The target was a YybH family protein from Actinomycetes.

Target sequence: MSGVTDPATLPGVFADAFNSGDPAAVERLFEPGAVFVTEPGHLVSGAGRRQATGDFLRLGVPIAITLRHSYVSDDIALLIGDFVIAGTGPGGDPVHIEGTATDVARRGADGCWRYVIDNPPGTDR

Starting minibinder sequence: MSRRRRFSDFAVAYLALIMRRAIEAARSGEKNPYYEARYAAMTDAEIERFERFSEAYKNRRNQRRVVRRNERFLARMARKFREIEDRQ

Computed backbone of the complex, before any changes:
Amino acid sequence: MSGVTDPATLPGVFADAFNSGDPAAVERLFEPGAVFVTEPGHLVSGAGRRQATGDFLRLGVPIAITLRHSYVSDDIALLIGDFVIAGTGPGGDPVHIEGTATDVARRGADGCWRYVIDNPPGTDR
Amino acid sequence: MSRRRRFSDFAVAYLALIMRRAIEAARSGEKNPYYEARYAAMTDAEIERFERFSEAYKNRRNQRRVVRRNERFLARMARKFREIEDRQ
């Protein structure tokens, strides 16, 4: 098990874990207390966050993430990435979800970077 | 917790995903308390409304118009699901 030591690589590692369909691989990239913004002004944590992340993973449709910016100060990173979840979902239905996320990661005592805020709405209002 | 009249694109996609998964889980007999709770919160009429919405929403050319036409419905569903989440 390798951890993420360069926060700029975290979105790519997340995409790989997401696309593998392995919930545990995805969850290892989040702090236990991490939050997921589901709409502007609203977030979930704990079991709700894990279920929400799992819902997207269980679509079975791949995510592609292009890191736009990575801003790092000490143990805190702001990661701005363009994402697309697109393909054929359950029942053959087309799926297309895209946006620009503004995420926050933190370096833990073990030297590994993990998401603490997953904000796919980005700057949406 | 604020209520919004206009939905962001991601928020609509997320809400649509949750409704679809809850309906699919119920119809397939999948045992999942998260989906079961959300399915139970939807009336038959709301499920039928979602199915019409979902079919129209798949067409990217029409997505913004479809969302505007359904804002009250989407707001109601989002509120129901937030209330379930708040009880967890």

All structures and binding outcomes here were predicted by computer modelling, not measured.

Met1Ala shortened the binder's first residue, which lay in a loop and made no lasting contact with the target. Scoring the mutant suggested far poorer binding than for the starting design, which remained the baseline. No reliable bound arrangement emerged, and the original contacts did not explain the loss.

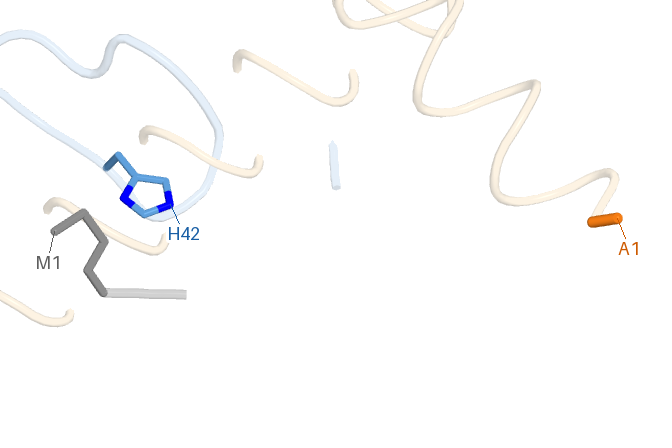
Met1Ala overlaid on the baseline pose near target His42, with the old side chain in gray, the new one in orange and the target in blue. The close-ups each come from a single predicted structure, whose polar contacts are dashed; only those that persist from model to model count as bonds in the text.

Arg4Gly/Ser8Ala/Lys58Tyr/Arg82Ala altered a free loop arginine and three interface residues. Ser8, also in a loop, had rested on target Pro40 and Asp124, while Lys58 in helix 3 and Arg82 in helix 4 had formed salt bridges with target Asp93 and Glu39, respectively. The mutations left the predicted hold far looser, and the binder could not be placed with confidence. Removing the charge pairs may have contributed, but their effect was not isolated.

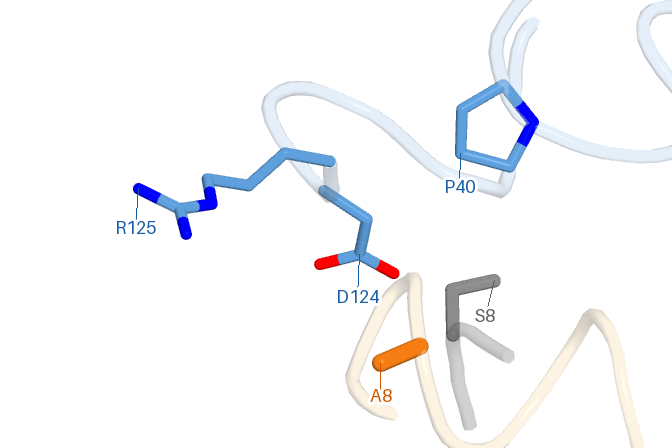
Ser8Ala overlaid on the baseline pose, beside target Pro40, Asp124 and Arg125.

Tyr34Glu put an acid in helix 2, where the ring had lain against target Gln51. The computed consequence for complex formation was a large loss, with no dependable pose. Glutamate offered less packing surface and may have been repelled by the target's nearby Asp55.

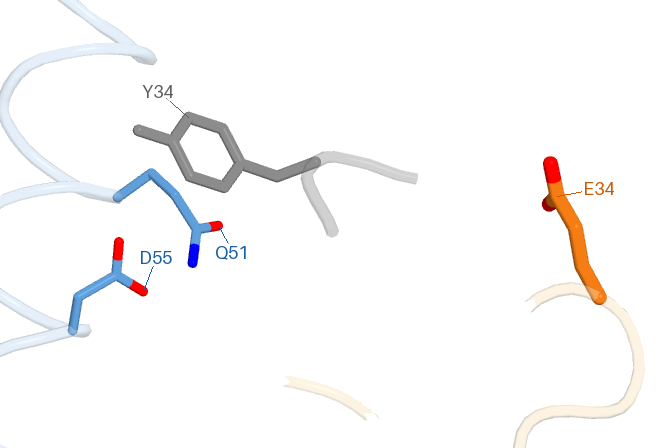
Tyr34Glu superimposed on the baseline pose, with target Gln51 and Asp55.

Phe10Trp/Tyr14Phe/Arg20Met changed helix 1. Phe10 had occupied a hydrophobic pocket formed by target Phe36, Phe56, Phe83, Pro120 and Pro121. Tyr14 had met target Phe36, Thr38 and Phe56, and Arg20 had only grazed target Leu59 and Pro90. Modelling suggested much poorer binding and left the binder's position uncertain. Crowding by the larger indole was a plausible cause, although the other mutations could have shared the blame.

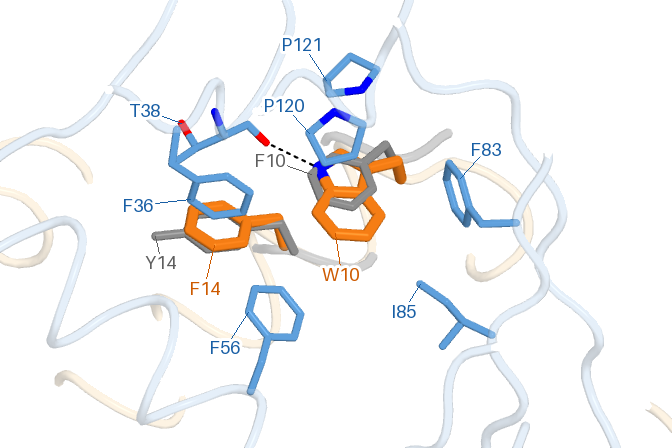
Phe10Trp and Tyr14Phe among target Phe36, Thr38, Phe56, Phe83, Pro120 and Pro121.

Phe10Arg/Asn32Thr/Tyr35Val replaced the pocket phenylalanine, a loop asparagine that brushed target Gln51, and a helix 2 tyrosine hydrogen-bonded to target Asp55. The predicted hold was looser than the baseline's. New contacts could not be assigned reliably, but burying a charge among nonpolar groups and removing a hydrogen-bond donor were both likely costs.

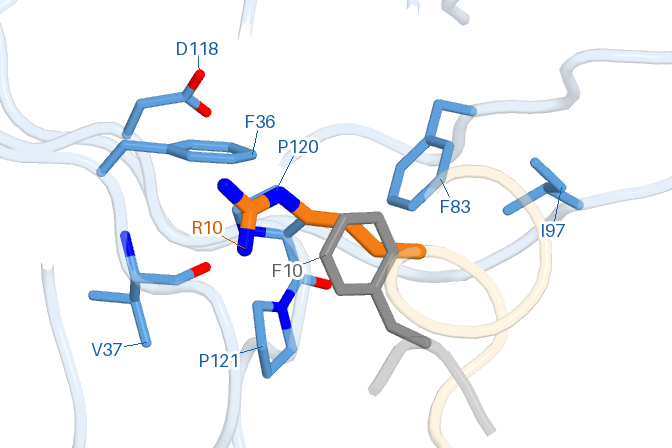
Phe10Arg laid onto the baseline pose, amid target Phe36, Phe83, Ile97, Pro120 and Pro121.

Phe10Leu changed only the residue in the target's phenylalanine and proline pocket. The result was a large predicted loss in complex formation, with no well-defined placement. Hydrophobicity alone seemed insufficient, perhaps because a smaller, branched side chain could not match the fit of a flat ring against other rings.

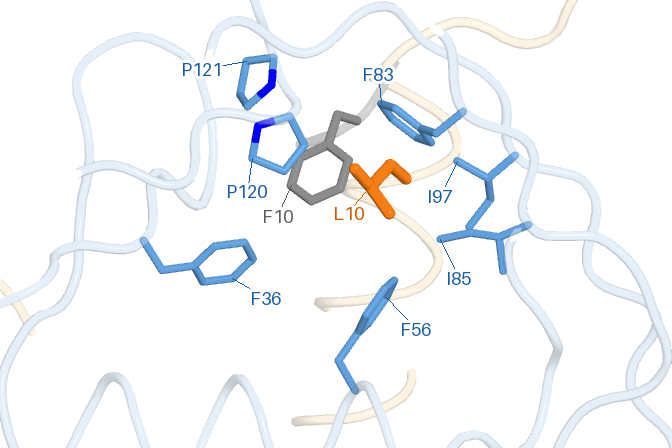
Phe10Leu surrounded by target Phe36, Phe56, Phe83, Ile97, Pro120 and Pro121.

Glu24Phe replaced a helix 1 acid that had no regular partner on the target. Scoring suggested better binding, and this mutant became the baseline. Phe24 found no partner either, and the contact gained elsewhere brought binder Arg4 close to the like-charged target Arg125. The contacts therefore did not account for the improvement.

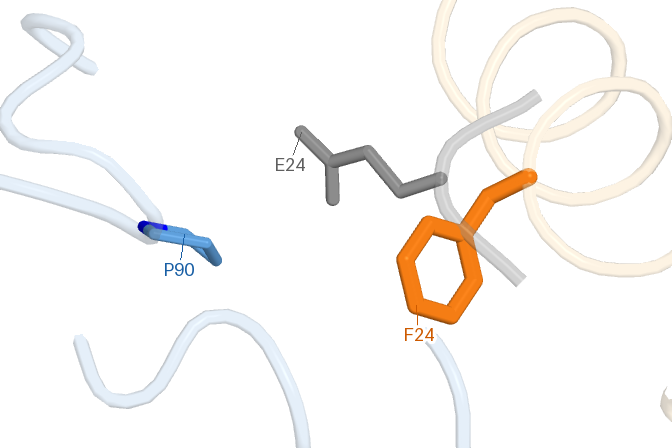
Glu24Phe shown with target Pro90.

Ser8His/Phe10Trp/Leu17Phe/Arg21Asp altered the pocket residue and three others along the same stretch. In the new baseline, Ser8 had hydrogen-bonded to target Asp124, Leu17 had leaned on target Asp55, Phe56 and Leu59, and Arg21 had paired with target Asp55. The modelled hold became far looser, and no trustworthy pose was found. Three bulkier side chains may have crowded the interface, while Asp21 would have set one acid against another.

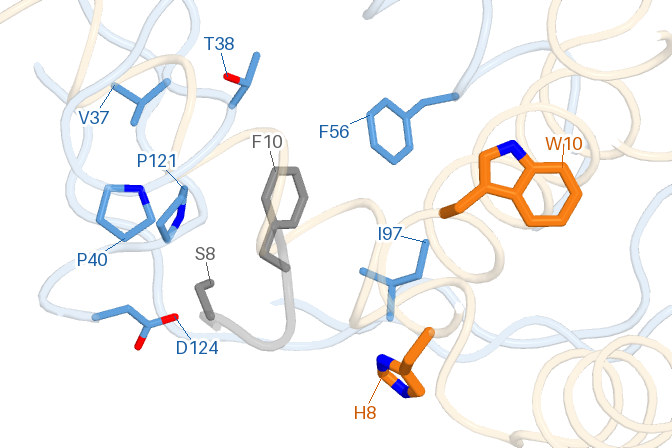
Phe10Trp and Ser8His overlaid on the baseline pose, near target Pro40, Phe56, Ile97, Pro121 and Asp124.

Phe10Met substituted a flexible chain for the pocket ring, whose contacts now also included target Ile97. The predicted effect on complex formation was a large loss, and the bound geometry was unresolved. Like leucine, methionine was nonpolar but not aromatic, which strengthened the inference that the pocket selected for shape.

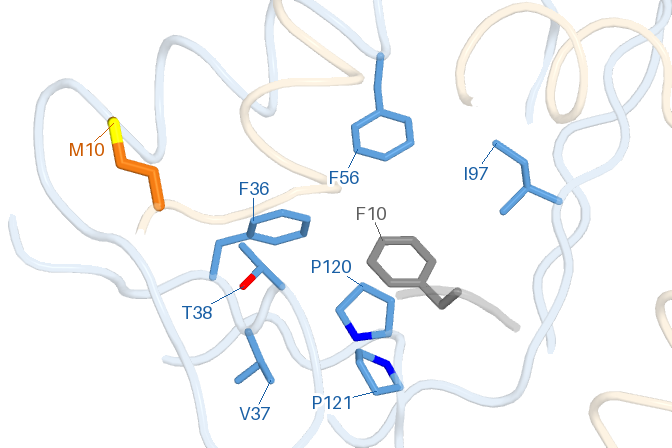
Phe10Met superimposed on the baseline pose, among target Phe36, Phe56, Ile97, Pro120 and Pro121.

Arg21Lys kept the charge at a helix 1 position that bridged to target Asp55 but also lay near target Arg58. Modelling suggested essentially unchanged binding, and the baseline kept arginine. Lysine rested against the target's Asp55 without the salt bridge and stayed near its Arg58, while binder Tyr35 stopped packing against target Gln51. The bridge apparently added little, possibly because exposed charge pairs must compete with water.

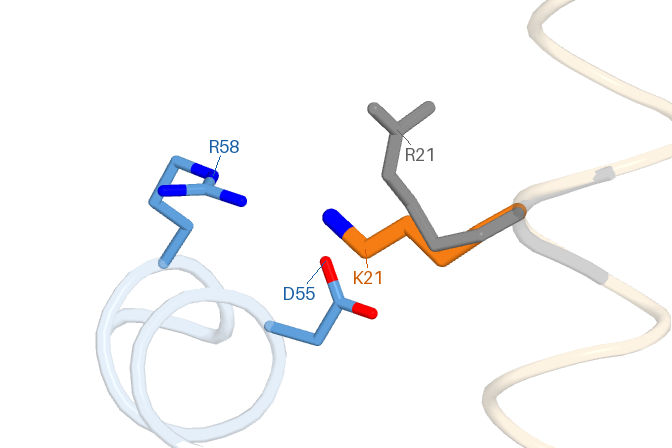
Arg21Lys beside target Asp55 and Arg58.

Ala16Val/Ile18Val/Ala78Met concerned the margins of the interface. In helix 1, Ala16 had made no persistent contact and Ile18 had skimmed target Asp55, while Ala78 in helix 4 had just reached target Glu39. The mutations left the predicted hold tighter, and all three entered the baseline. The new side chains remained equally peripheral. Elsewhere, binder Glu85 gained a hydrogen bond to target His42, and binder Arg4 no longer approached target Arg125, although Arg21 lost its bridge to target Asp55 and Tyr35 its packing against target Gln51. A subtle resettling of the helices may have been responsible.

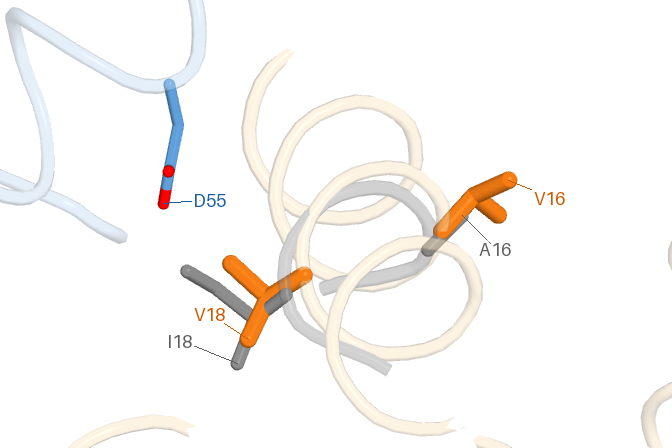
Ile18Val and Ala16Val shown with target Asp55.

Phe10Trp/Arg60Pro/Met78Arg changed the pocket ring, a helix 4 arginine hydrogen-bonded to target His96, and the methionine bordering target Glu39. The computed consequence was a large loss in binding. Trp10 kept the pocket contacts and bonded to the backbone of target Thr38, and Arg78 formed a salt bridge with target Glu39. Pro60, however, lost touch with the target, and packing lapsed between binder Tyr35 and target Asp55 and between binder Glu85 and target His42. Distortion by proline or strain in the pocket may have outweighed the added bonds.

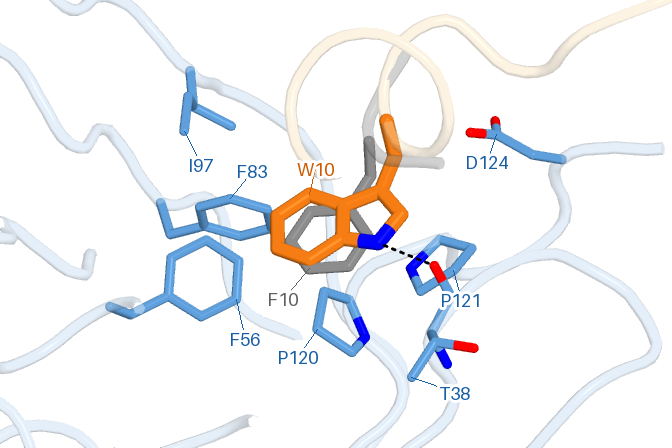
Phe10Trp with target Thr38, Phe56, Phe83, Ile97, Pro120 and Pro121.

Tyr14Trp enlarged the helix 1 ring that lay against target Phe36, Thr38, Ala52 and Phe56. Scoring suggested poorer binding. Of those target residues, tryptophan retained only Thr38 and Phe56, and binder Glu85 lost its hydrogen bond to target His42. The larger ring probably could not settle into the space that tyrosine had filled.

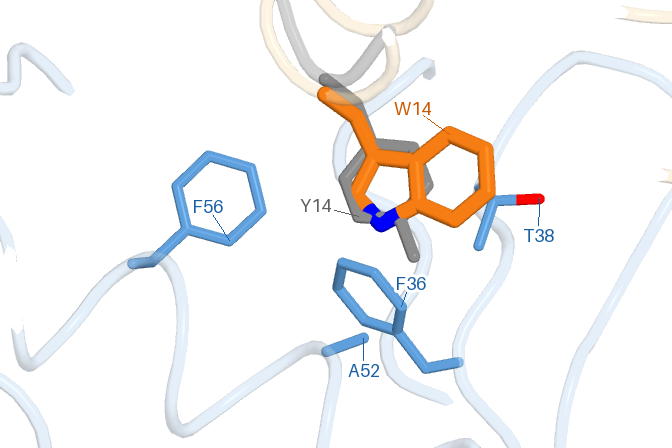
Tyr14Trp beside target Phe36, Thr38, Ala52 and Phe56.

Arg6Lys/Ser8Ala/Tyr34Thr/Lys58Met replaced an unengaged loop arginine and the residues that had met target Asp124, Gln51 and Asp93, respectively. The binder's expected hold was looser than the baseline's. Lys6 stayed free, Ala8 kept its packing without the hydrogen bond, Thr34 still touched target Gln51, and Met58 retained only target Pro94. New salt bridges joined binder Arg20 to target Asp93 and binder Arg38 to target Asp55, and Phe10 reached target Thr38. These seemingly failed to repay the lost polar contacts, which included the bond from binder Glu85 to target His42.

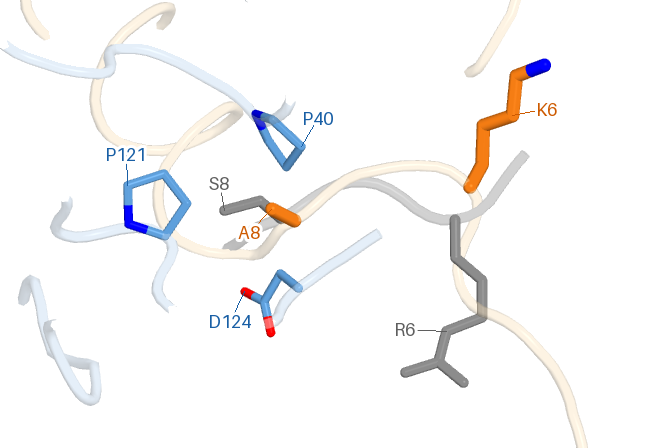
Ser8Ala and Arg6Lys with target Pro40, Pro121 and Asp124.

Phe10Tyr/Tyr34Arg/Tyr35Trp/Arg82Ile altered the pocket residue and both flanking helices. Tyr34 had rested on target Gln51, Tyr35 had hydrogen-bonded to target Gln51, Asp55 and Arg58, and Arg82 had engaged target Glu39 and His42. A large loss in complex formation was predicted, with no credible pose. A hydroxyl in the nonpolar pocket and the removal of polar partners were possible causes that could not be separated.

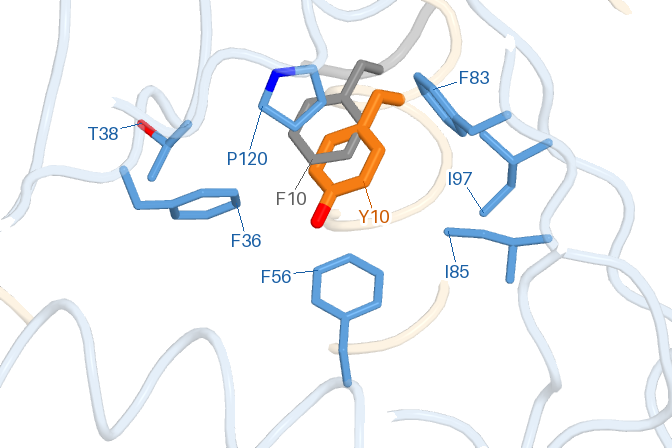
Phe10Tyr among target Phe36, Thr38, Phe56, Phe83, Ile97 and Pro120.

Ala11Ser/Val12Ile/Met78Ala changed a helix 1 alanine seated against target Glu39 and its noncontacting neighbor, and restored alanine at the peripheral position 78. Modelling suggested far poorer binding. Ser11 kept its seat and added a hydrogen bond to the backbone of target Thr38, while Ile12 and Ala78 gained nothing. Binder Glu85 lost both its bond and its packing with target His42. That separation, or the cost of stripping water from serine, may have exceeded the value of the new bond.

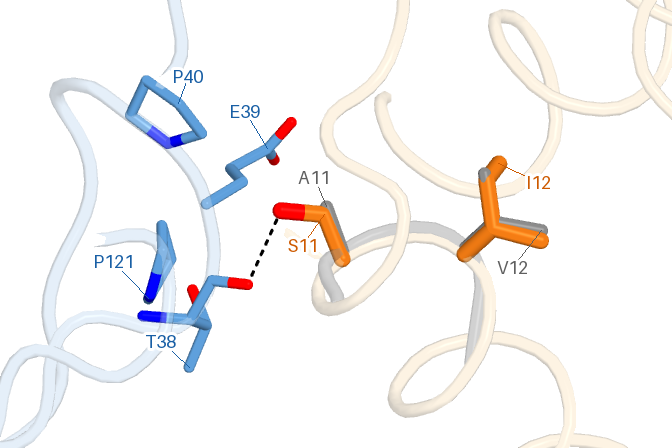
Ala11Ser and Val12Ile near target Thr38, Glu39, Pro40 and Pro121.

Asp9Arg/Phe24Glu/Tyr34Phe/Arg38Leu reversed a helix 1 charge that had lightly touched target Asp124 and removed the hydroxyl from the ring on target Gln51. It also restored Glu24 and replaced Arg38 in helix 2, both at positions without stable contacts. The predicted hold became tighter, and the whole set was carried forward. Arg9 formed a salt bridge with target Glu98, Phe34 kept its packing, and binder Asn32 replaced Tyr35 as a hydrogen-bond partner of target Gln51. Glu24 and Leu38 stayed clear of the target. A positive charge near two target acids offered a reasonable explanation, though Asp9Arg was never tested alone.

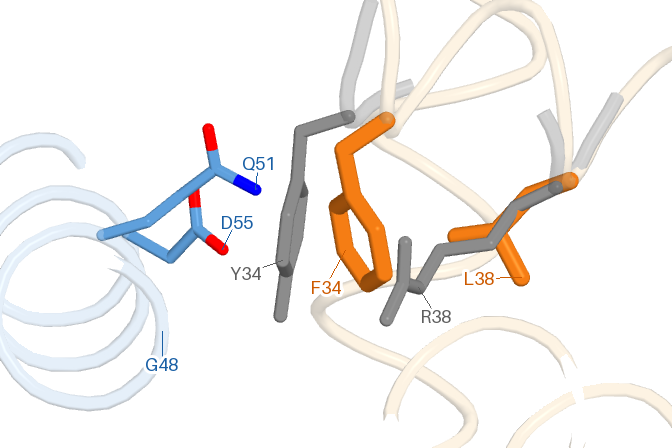
Tyr34Phe and Arg38Leu with target Gly48, Gln51 and Asp55.

Ala11Ile/Arg21Leu/Phe34Tyr/Tyr35Phe changed the residues beside target Glu39, Arg58 and Gln51, respectively, along with the tyrosine hydrogen-bonded to target Asp55 and Arg58. The computed consequence for complex formation was a large loss. Ile11 and Tyr34 kept their partners, Leu21 lay against target Asp55 and Arg58, and binder Glu30 gained a salt bridge to the latter. Phe35 touched target Arg58 but made no hydrogen bonds. Binder Ser8 parted from target Pro40, and Tyr14 from target Phe36 and Thr38, which suggested that the bulkier Ile11 might have wedged helix 1 outward.

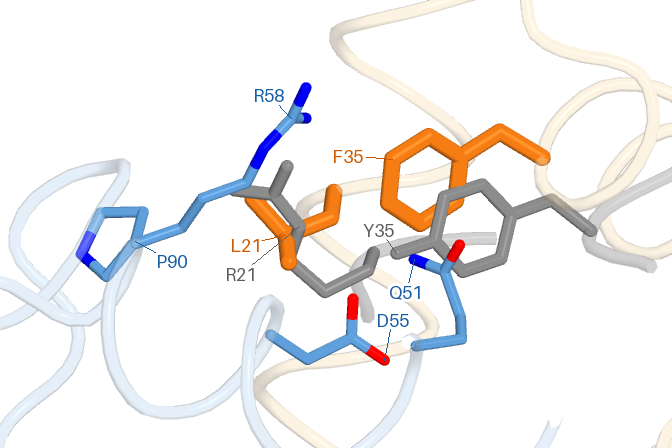
Tyr35Phe and Arg21Leu with target Gln51, Asp55, Arg58 and Pro90.

Arg6Trp/Ala13Met/Arg82Tyr/Asp86Leu replaced the free loop arginine, a helix 1 alanine touching target Ile97, and two helix 4 residues. Arg82 had bridged to target Glu39, and Asp86 had hydrogen-bonded to target His42. Scoring suggested much poorer binding. Trp6 found no partner, Met13 kept the alanine's contact, and Tyr82 preserved the packing but traded the salt bridge for a hydrogen bond. Neither Leu86 nor binder Glu85 now engaged target His42, so erosion of this polar cluster was a likely contributor.

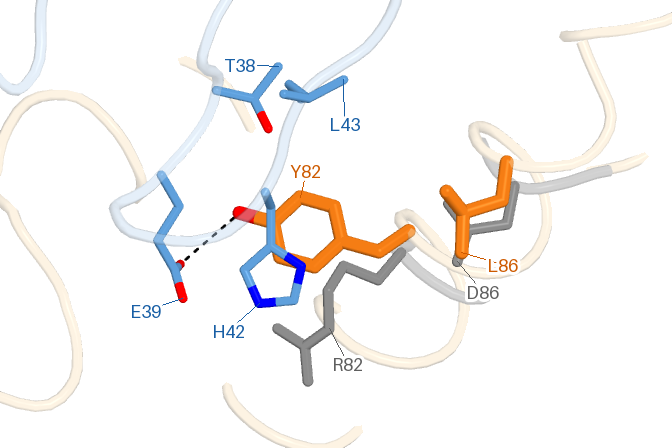
Arg82Tyr and Asp86Leu beside target Thr38, Glu39, His42 and Leu43.

The best design overall was the baseline established by Asp9Arg/Phe24Glu/Tyr34Phe/Arg38Leu. It differed from the start by Asp9Arg/Ala16Val/Ile18Val/Tyr34Phe/Arg38Leu/Ala78Met, position 24 having returned to glutamate. It was predicted to bind far better than the starting design, through a confidently modelled interface.

Final sequence: MSRRRRFSRFAVAYLVLVMRRAIEAARSGEKNPFYEALYAAMTDAEIERFERFSEAYKNRRNQRRVVRRNERFLARMMRKFREIEDRQ

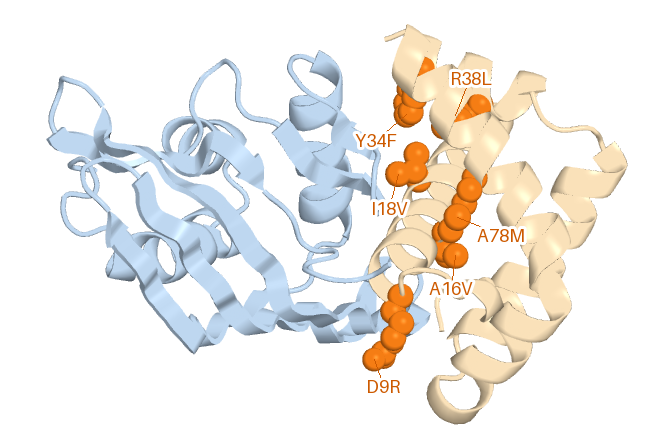
The whole final complex, with the target in pale blue, the binder in pale orange and the side chains that differ from the start as orange spheres.

Taken together, the predictions favored a binder that laid helix 1 across the target's hydrophobic patch, with Phe10 in the pocket and Tyr14 and Leu17 beside it against target Phe56. Single mutations supported phenylalanine over leucine or methionine at position 10, and tyrosine over tryptophan at position 14. Every combination that replaced Phe10, or enlarged Ala11 or Ala13, also fared worse. In helix 2, the models preferred an uncharged ring at position 34 against target Gln51, and a tyrosine at position 35 able to hydrogen-bond to target Asp55 and Arg58.

Around this core, the predictions favored complementary polar groups, although the evidence came from combined mutations. Binder Ser8 met target Asp124, Arg9 met target Glu98, Arg20 and Lys58 met target Asp93, and Arg60 met target His96. Farther along helix 4, Arg82 paired with target Glu39, while Glu85 and Asp86 bonded to target His42. The changes to avoid, on these predictions, were reshaping the central rings, putting an acid at position 34 and, less certainly, introducing proline at position 60 or stripping the polar rim. The modelled gains all came from mutations at or beyond the edge of the interface, with the hydrophobic core left intact.